User: A binder must cover a protein's greasy patches without stranding the polar groups around them. How does that problem look on this YraN family protein from Moraxellaceae?

Target: MDTIRTPQQQLGDWAEQCATYHAQQQGFHLITQNYHCRGGELDLVLVKNQLLVFMEVKARSNQHYGLASEMLTASKQKKMMKAIQHFLQHYPEYANYDYRFDLFAIQFQYSTQNTINLLQQHRPIPYHYEWIEHAFLWQD

Starting nanobody: QVQLQESGGGLVQAGGSLRLSCAASGNISSLFLMGWYRQAPGKEREFVAAIFSTGGTMYADSVKGRFTISRDNAKNTVYLQMNSLKPEDTAVYYCASRSRGYWGQGTQVTVSS

The two are predicted to dock like this:
Amino acid sequence: MDTIRTPQQQLGDWAEQCATYHAQQQGFHLITQNYHCRGGELDLVLVKNQLLVFMEVKARSNQHYGLASEMLTASKQKKMMKAIQHFLQHYPEYANYDYRFDLFAIQFQYSTQNTINLLQQHRPIPYHYEWIEHAFLWQD
Amino acid sequence: QVQLQESGGGLVQAGGSLRLSCAASGNISSLFLMGWYRQAPGKEREFVAAIFSTGGTMYADSVKGRFTISRDNAKNTVYLQMNSLKPEDTAVYYCASRSRGYWGQGTQVTVSS
């Protein structure tokens, strides 16, 4: 465990906790976070009934206006596919589950620095979010 | 809309072989993960084999070494080659895309002793 986390890492941790909270409000349970394998990574792996959700979490400051779905590059999708395959091969108890890839896009109301200041002061962080189900569609 | 259509089931003697096909129709040319599942009377549906669009595969322990899953990307079709069939392989076999919850209607495989 690192003894010092950068402000960007702290904000990323907060964003993942935020996504987890909203998923839990919809009845999901967290299986793991920050799953890594050779050439791949997954932010959150969630489960509800017999549905696995592999969720990517992305956060942006107050001046980003692009569509949330544009935050997923082809290279990122390929890395996620590798990690999903690795996860399913190593946890065969989920072989009978349905699965889905989702994007949880967080838009902070304030600049990155002001948001970090609120985080460090343990104050509420205003944000909007967009939860895009099936954000990564299978190619072709 | 995606439709999955299984074919190739039938009656076969123990030790024999069958090849199942699953043709996908509609607006999909390849799915990230396609699989075969089976359900015998009075039992829960169980996983048999899966193939990823990357070419990776998974098999249930009960079929390893006997069954081979493969994929023809140009035809968007998944195959299950079943060799050394046993009476306990008797079941309705289903093709599925688990990312969207699409299931075929099933094809009966009956293995006689």
């Amino acid at each position: 465990m690192d003894t010092i986390r950068t402000p960007q890492q702290q904000l990323g941790d907060w964003a993942e906790q935020c996504a987890t909270y909203h998923a839990q409000q919809q009845g999901f349970h967290l299986i793991t976070q920050n799953y890594h394998c050779r050439g791949g990574e997954l932010d959150l792996v969630l489960v509800k009934n017999q549905l696995l959700v592999f969720m990517e979490v992305k956060a942006r400051s107050n001046q980003h206006y692009g569509l949330a779905s544009e935050m997923l590059t082809a290279s990122k999708q390929k890395k996620m596919m590798k990690a999903i395959q690795h996860f399913l091969q190593h946890y065969p108890e989920y072989a009978n589950y349905d699965y889905r890839f989702d994007l949880f896009a967080i838009q902070f109301q304030y600049s990155t620095q002001n948001t970090i200041n609120l985080l460090q002061q343990h104050r509420p962080i205003p944000y909007h979010y967009e939860w895009i189900e099936h954000a990564f569609l299978w190619q072709d | 809309q995606v439709q999955l259509q299984e074919s190739g089931g039938g009656l076969v003697q123990a030790g024999g072989s069958l090849r199942l096909s699953c043709a996908a129709s509609g607006n999909i040319s390849s799915l990230f993960l396609m699989g075969w599942y089976r359900q015998a009377p009075g039992k829960e549906r169980e996983f048999v084999a899966a193939i990823f669009s990357t070419g990776g595969t998974m098999y249930a322990d009960s079929v390893k070494g006997r069954f081979t899953i493969s994929r023809d990307n140009a035809k968007n079709t998944v195959y299950l080659q079943m060799n050394s069939l046993k009476p306990e392989d008797t079941a309705v076999y289903y093709c599925a895309s688990r990312s969207r919850g699409y299931w075929g209607q099933g094809t009966q495989v009956t293995v006689s002793s």

Advisor: Numbering each chain sequentially, the target offers a helix mixing hydrophobic M81, I84 and L88 with polar Q85 and Q89, a loop and strand around N96, D98 and Y99, and a loop bearing W138. All structures and outcomes here are computed at the modelled interface, not measured.

User: The first step combines L31→M, G56→S and R98→S. Binder L31 has no steady contact, G56 grazes target Q85, and R98 lies along target N96 through Y99, salt-bridging D98. What happens to binding?

Advisor: It is predicted to get much weaker, with no reliable pose. Losing the salt bridge is a plausible cause, though the mutations are confounded. The start remains our reference, the design to beat.

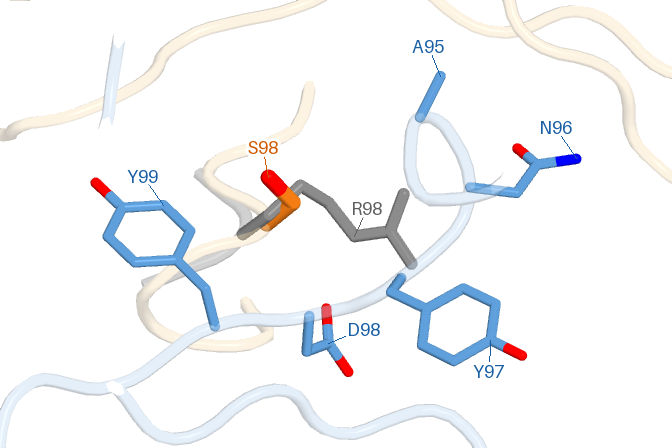
R98→S overlaid on the earlier pose near target N96, D98 and Y99, with the old side chain gray, the new orange and target residues blue. Only one of the repeated predictions is pictured each time, with dashes for its possible hydrogen bonds; a bond that most other predictions lack is treated as absent in the text.

User: Binder F52, in CDR2, rests against target Q85 and L88. Where does F52→W land relative to the reference?

Advisor: Far below it, with no dependable predicted pose. The larger indole may not fit against the helix.

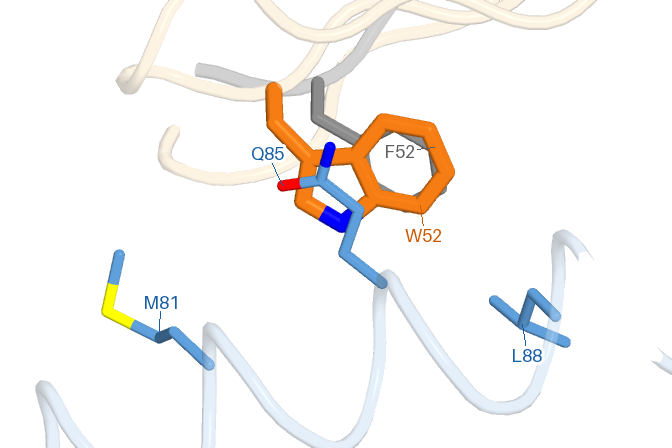
F52→W beside target M81, Q85 and L88.

User: Tell me if F32→Y compromises binding. This CDR1 ring contacts target M81, I84 and Y99.

Advisor: Yes, severely: the prediction finds no settled pose. The added hydroxyl probably suits this hydrophobic patch poorly.

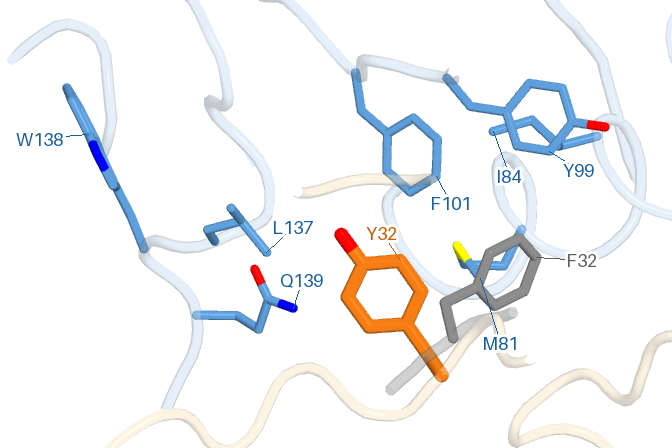
F32→Y among target M81, I84 and Y99.

User: Binder S30 brushes target W138 and Q139, L31 lacks a steady partner, and S99 meets target Y99 and W138. How do S30→W, L31→F and S99→G affect the thermodynamic favourability of binding?

Advisor: It goes up in the prediction, making this the reference. W30 lies against target Q139 and D140, F31 grazes Q139, and G99 skims Y99 and H134. Binder R98 also gains a hydrogen bond to target N96. Broader aromatic coverage may help, but no mutation is isolated.

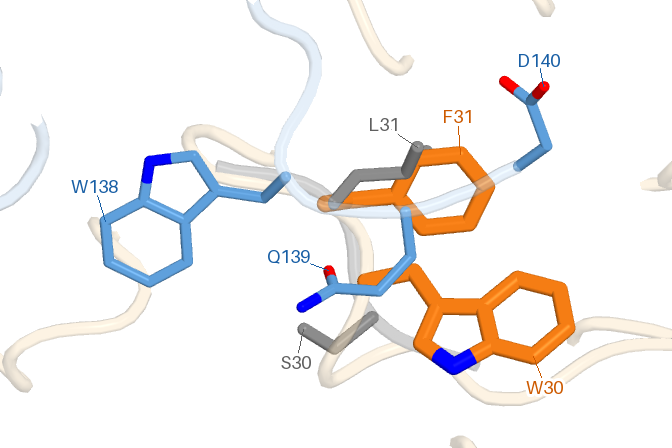
S30→W and L31→F near target W138, Q139 and D140.

User: Would R98→N with R100→I disrupt binding? In CDR3, R98 pairs with target D98, while R100 now touches target L137 and salt-bridges D140.

Advisor: Yes, predicted binding is badly disrupted, leaving no credible pose. Neither replacement is charged, so losing either ion pair could be responsible.

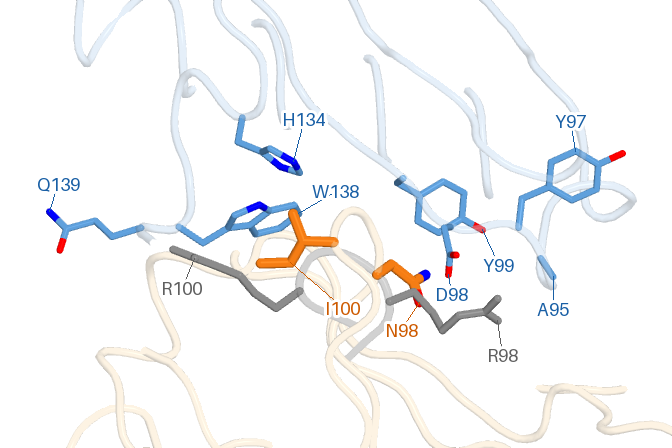
R98→N and R100→I near target D98, Y99 and W138.

User: What happens with W30→S, F52→Y and G56→S? Binder W30 covers target Q139 and D140, F52 meets Q85 and L88, and G56 skims Q85 and Q89.

Advisor: Modelled binding gets much weaker, and the pose is uncertain. A hydroxyl at position 52 might crowd the helix, but the other mutations could contribute.

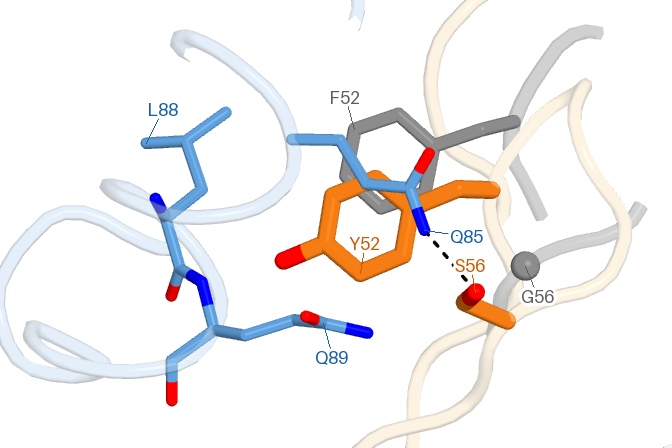
F52→Y and G56→S beside target Q85, L88 and Q89.

User: Take W30→S and G56→S again, from those same contacts, with F31→L, whose ring grazes target Q139. Where does this variant land?

Advisor: Below the reference, though it keeps a predicted pose. S56 hydrogen-bonds to target Q85, but S30 only brushes L137 and Q139, L31 has no steady contact, and R98 loses its added bond to N96. This suggests that the CDR1 aromatics help, and that F52→Y caused the previous collapse.

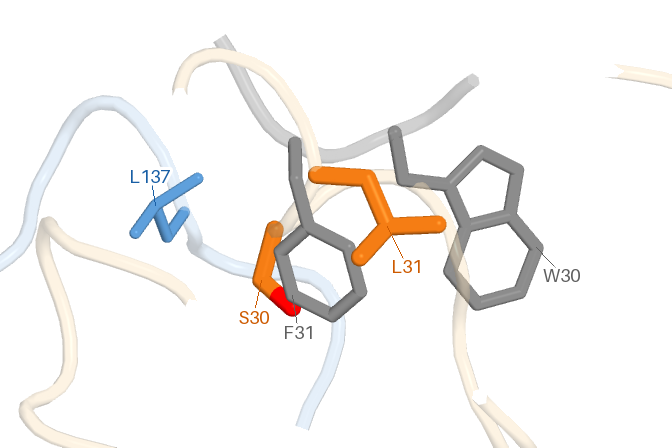
W30→S and F31→L near target L137, with the old binder overlaid on the new pose.

User: Binder M34, in CDR1, has no steady target contact. Tell me if M34→I compromises binding.

Advisor: It doesn't; it strengthens predicted binding and joins the reference. I34 makes no steady contact either, although framework Y37 now meets target N96. The branched side chain may settle the binder's fold, but its contacts don't explain the gain.

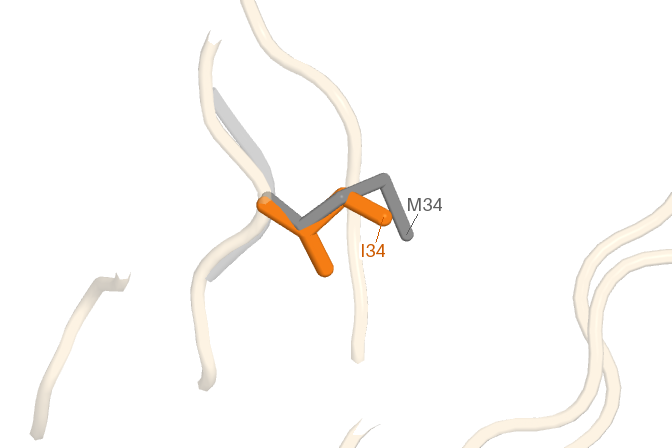
M34→I, with no target residue close enough to draw.

User: Binder R98 holds target N96 through Y99, and R100 now hydrogen-bonds to target Q139's backbone. How do R98→W and R100→W affect favourability?

Advisor: Computed favourability drops sharply, and no convincing pose emerges. Tryptophan's bulk apparently cannot substitute for arginine's charge and flexible reach at one or both positions.

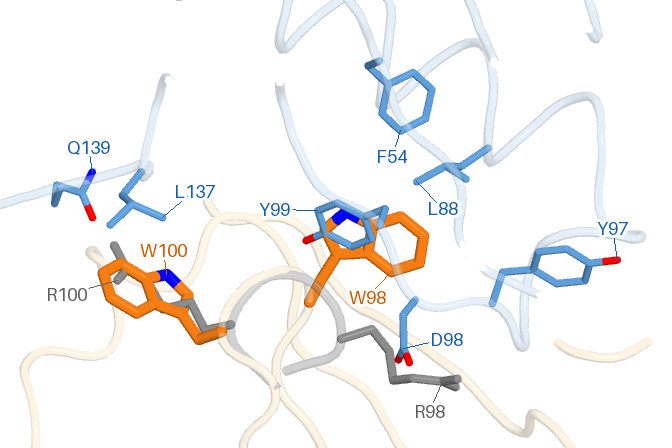
R98→W and R100→W overlaid on the earlier pose near target D98, Y99 and Q139.

User: Would L33→I, G56→Q and R98→L disrupt binding? Binder L33 touches target Y99, G56 grazes Q85 and Q89, and R98 pairs with D98.

Advisor: Yes, heavily, with no trustworthy predicted pose. Leucine cannot make arginine's side-chain hydrogen bonds, so position 98 is again a suspect, though not alone.

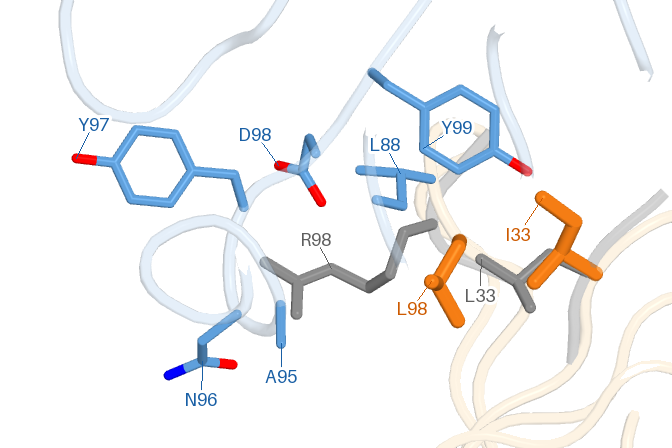
R98→L and L33→I overlaid on the earlier pose near target N96, D98 and Y99.

User: Binder T54, in CDR2, hydrogen-bonds to target Q85, and G99 skims target Y99. What happens if we go with T54→L and G99→S?

Advisor: Predicted binding improves, and both mutations enter the reference. L54 nestles against target M81 and K82, and S99 meets F101. Binder F32 trades target Y99 for F101, F52 loses a contact with Q89, and R98 gains a backbone-to-backbone hydrogen bond with Y99. Covering methionine and lysine's hydrocarbon stem may outweigh the lost threonine bond, but the mutations' shares are unresolved.

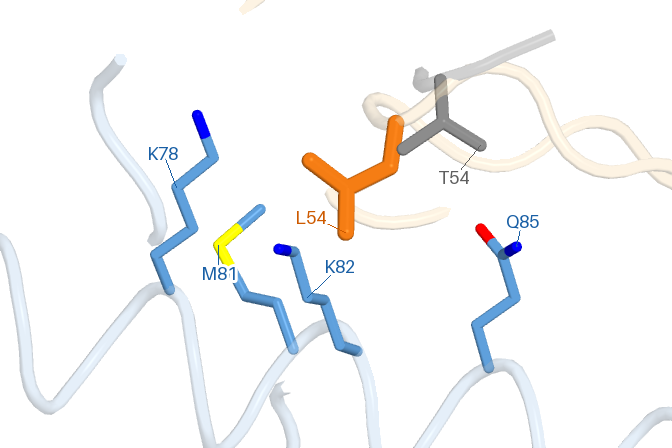
T54→L beside target K78, M81, K82 and Q85.

User: Where does R98→G alone land? The binder's arginine hydrogen-bonds to target N96, Y97 and Y99 and salt-bridges D98.

Advisor: Far below the reference, without a reliable modelled pose. This isolates the arginine, whose polar network and packing likely anchor the complex.

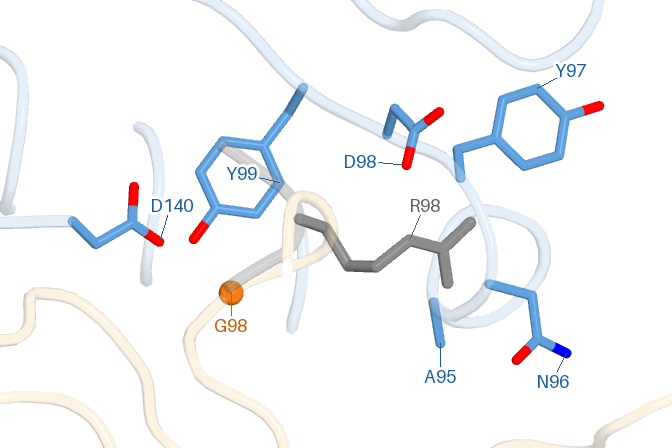
R98→G beside target N96, Y97, D98 and Y99.

User: Binder F52 still contacts target Q85 and L88. Tell me if F52→R compromises binding.

Advisor: Yes, predicted binding suffers greatly, and the pose is unresolved. A flexible, charged chain is probably a poor cover for the target's leucine.

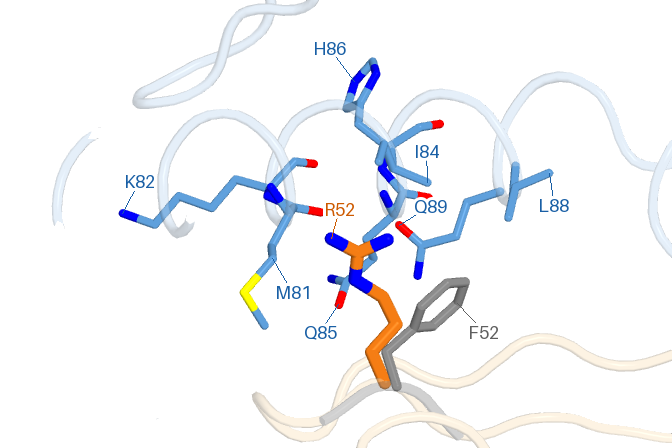
F52→R overlaid on the earlier pose near target Q85, L88 and Q89.

User: How does F52→H, at that same spot against target Q85 and L88, affect favourability?

Advisor: It falls steeply in the prediction, again without a firm pose. Histidine is smaller and more polar, so excess bulk cannot explain every loss here. The site seems to need both phenylalanine's shape and its nonpolar character.

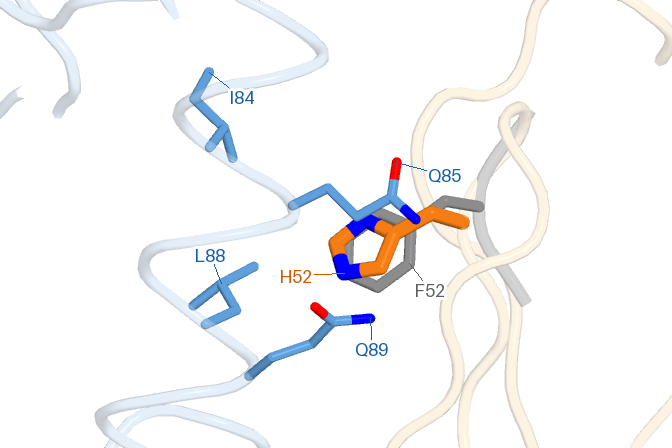
F52→H beside target I84, Q85, L88 and Q89.

User: Would F32→Y, F52→L and L54→G disrupt binding? Binder F32 now contacts target M81, I84, F101 and W138, F52 meets Q85 and L88, and L54 covers M81 and K82.

Advisor: Yes, drastically, with no dependable computed pose. All three alter packing against the helix. F32→Y was damaging by itself earlier, so this says little about leucine at 52.

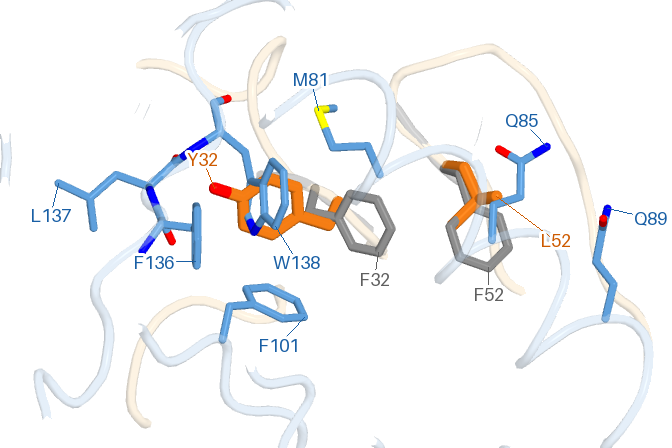
F32→Y and F52→L overlaid on the earlier pose near target M81, Q85 and F101.

User: Binder W30 now only grazes target W138, T57 makes a backbone hydrogen bond to Q89, and S99 touches F101. What happens with W30→F, T57→Y and S99→L?

Advisor: Predicted binding gets weaker. F30 brushes target W138 and D140, Y57 keeps the backbone bond, and L99 contacts target Y99 and R100 instead of F101. Leucine may be too bulky there, but the contacts don't single out a cause.

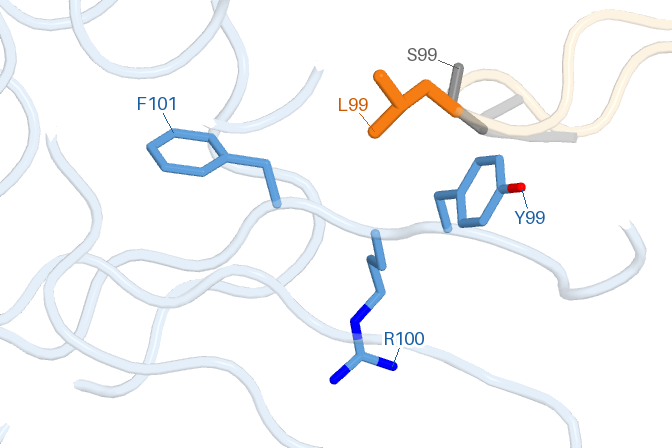
S99→L beside target Y99, R100 and F101.

User: Which design is best overall, and what does this target want?

Advisor: The best carries S30→W, L31→F, M34→I and T54→L, with binder position 99 back at serine. It has a confidently modelled interface and is predicted to bind far better than the start.

Final nanobody: QVQLQESGGGLVQAGGSLRLSCAASGNISWFFLIGWYRQAPGKEREFVAAIFSLGGTMYADSVKGRFTISRDNAKNTVYLQMNSLKPEDTAVYYCASRSRGYWGQGTQVTVSS

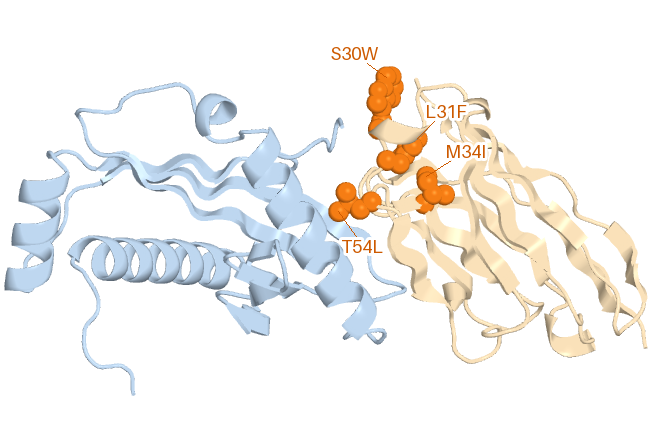
The final complex, with the target pale blue, the binder pale orange and side chains that differ from the start as orange spheres.

The predictions favor arginine at binder position 98, pairing with target D98 and hydrogen-bonding along N96, Y97 and Y99. They favor phenylalanine at 32, against target M81, I84, F101 and W138, and at 52, against Q85 and L88. Around these, binder L33 meets target Y99, M58 meets L88 and Q89, and framework R45 and F47 hold the A95–N96 loop.

Isoleucine at binder position 34 is favored despite making no steady contact. Leucine at 54, aromatics at 30 and 31, and a small residue at 99 also look useful, though that evidence comes from combined mutations. The predictions argue against replacing binder R98, adding a hydroxyl to F32, or putting a larger or more polar side chain at 52.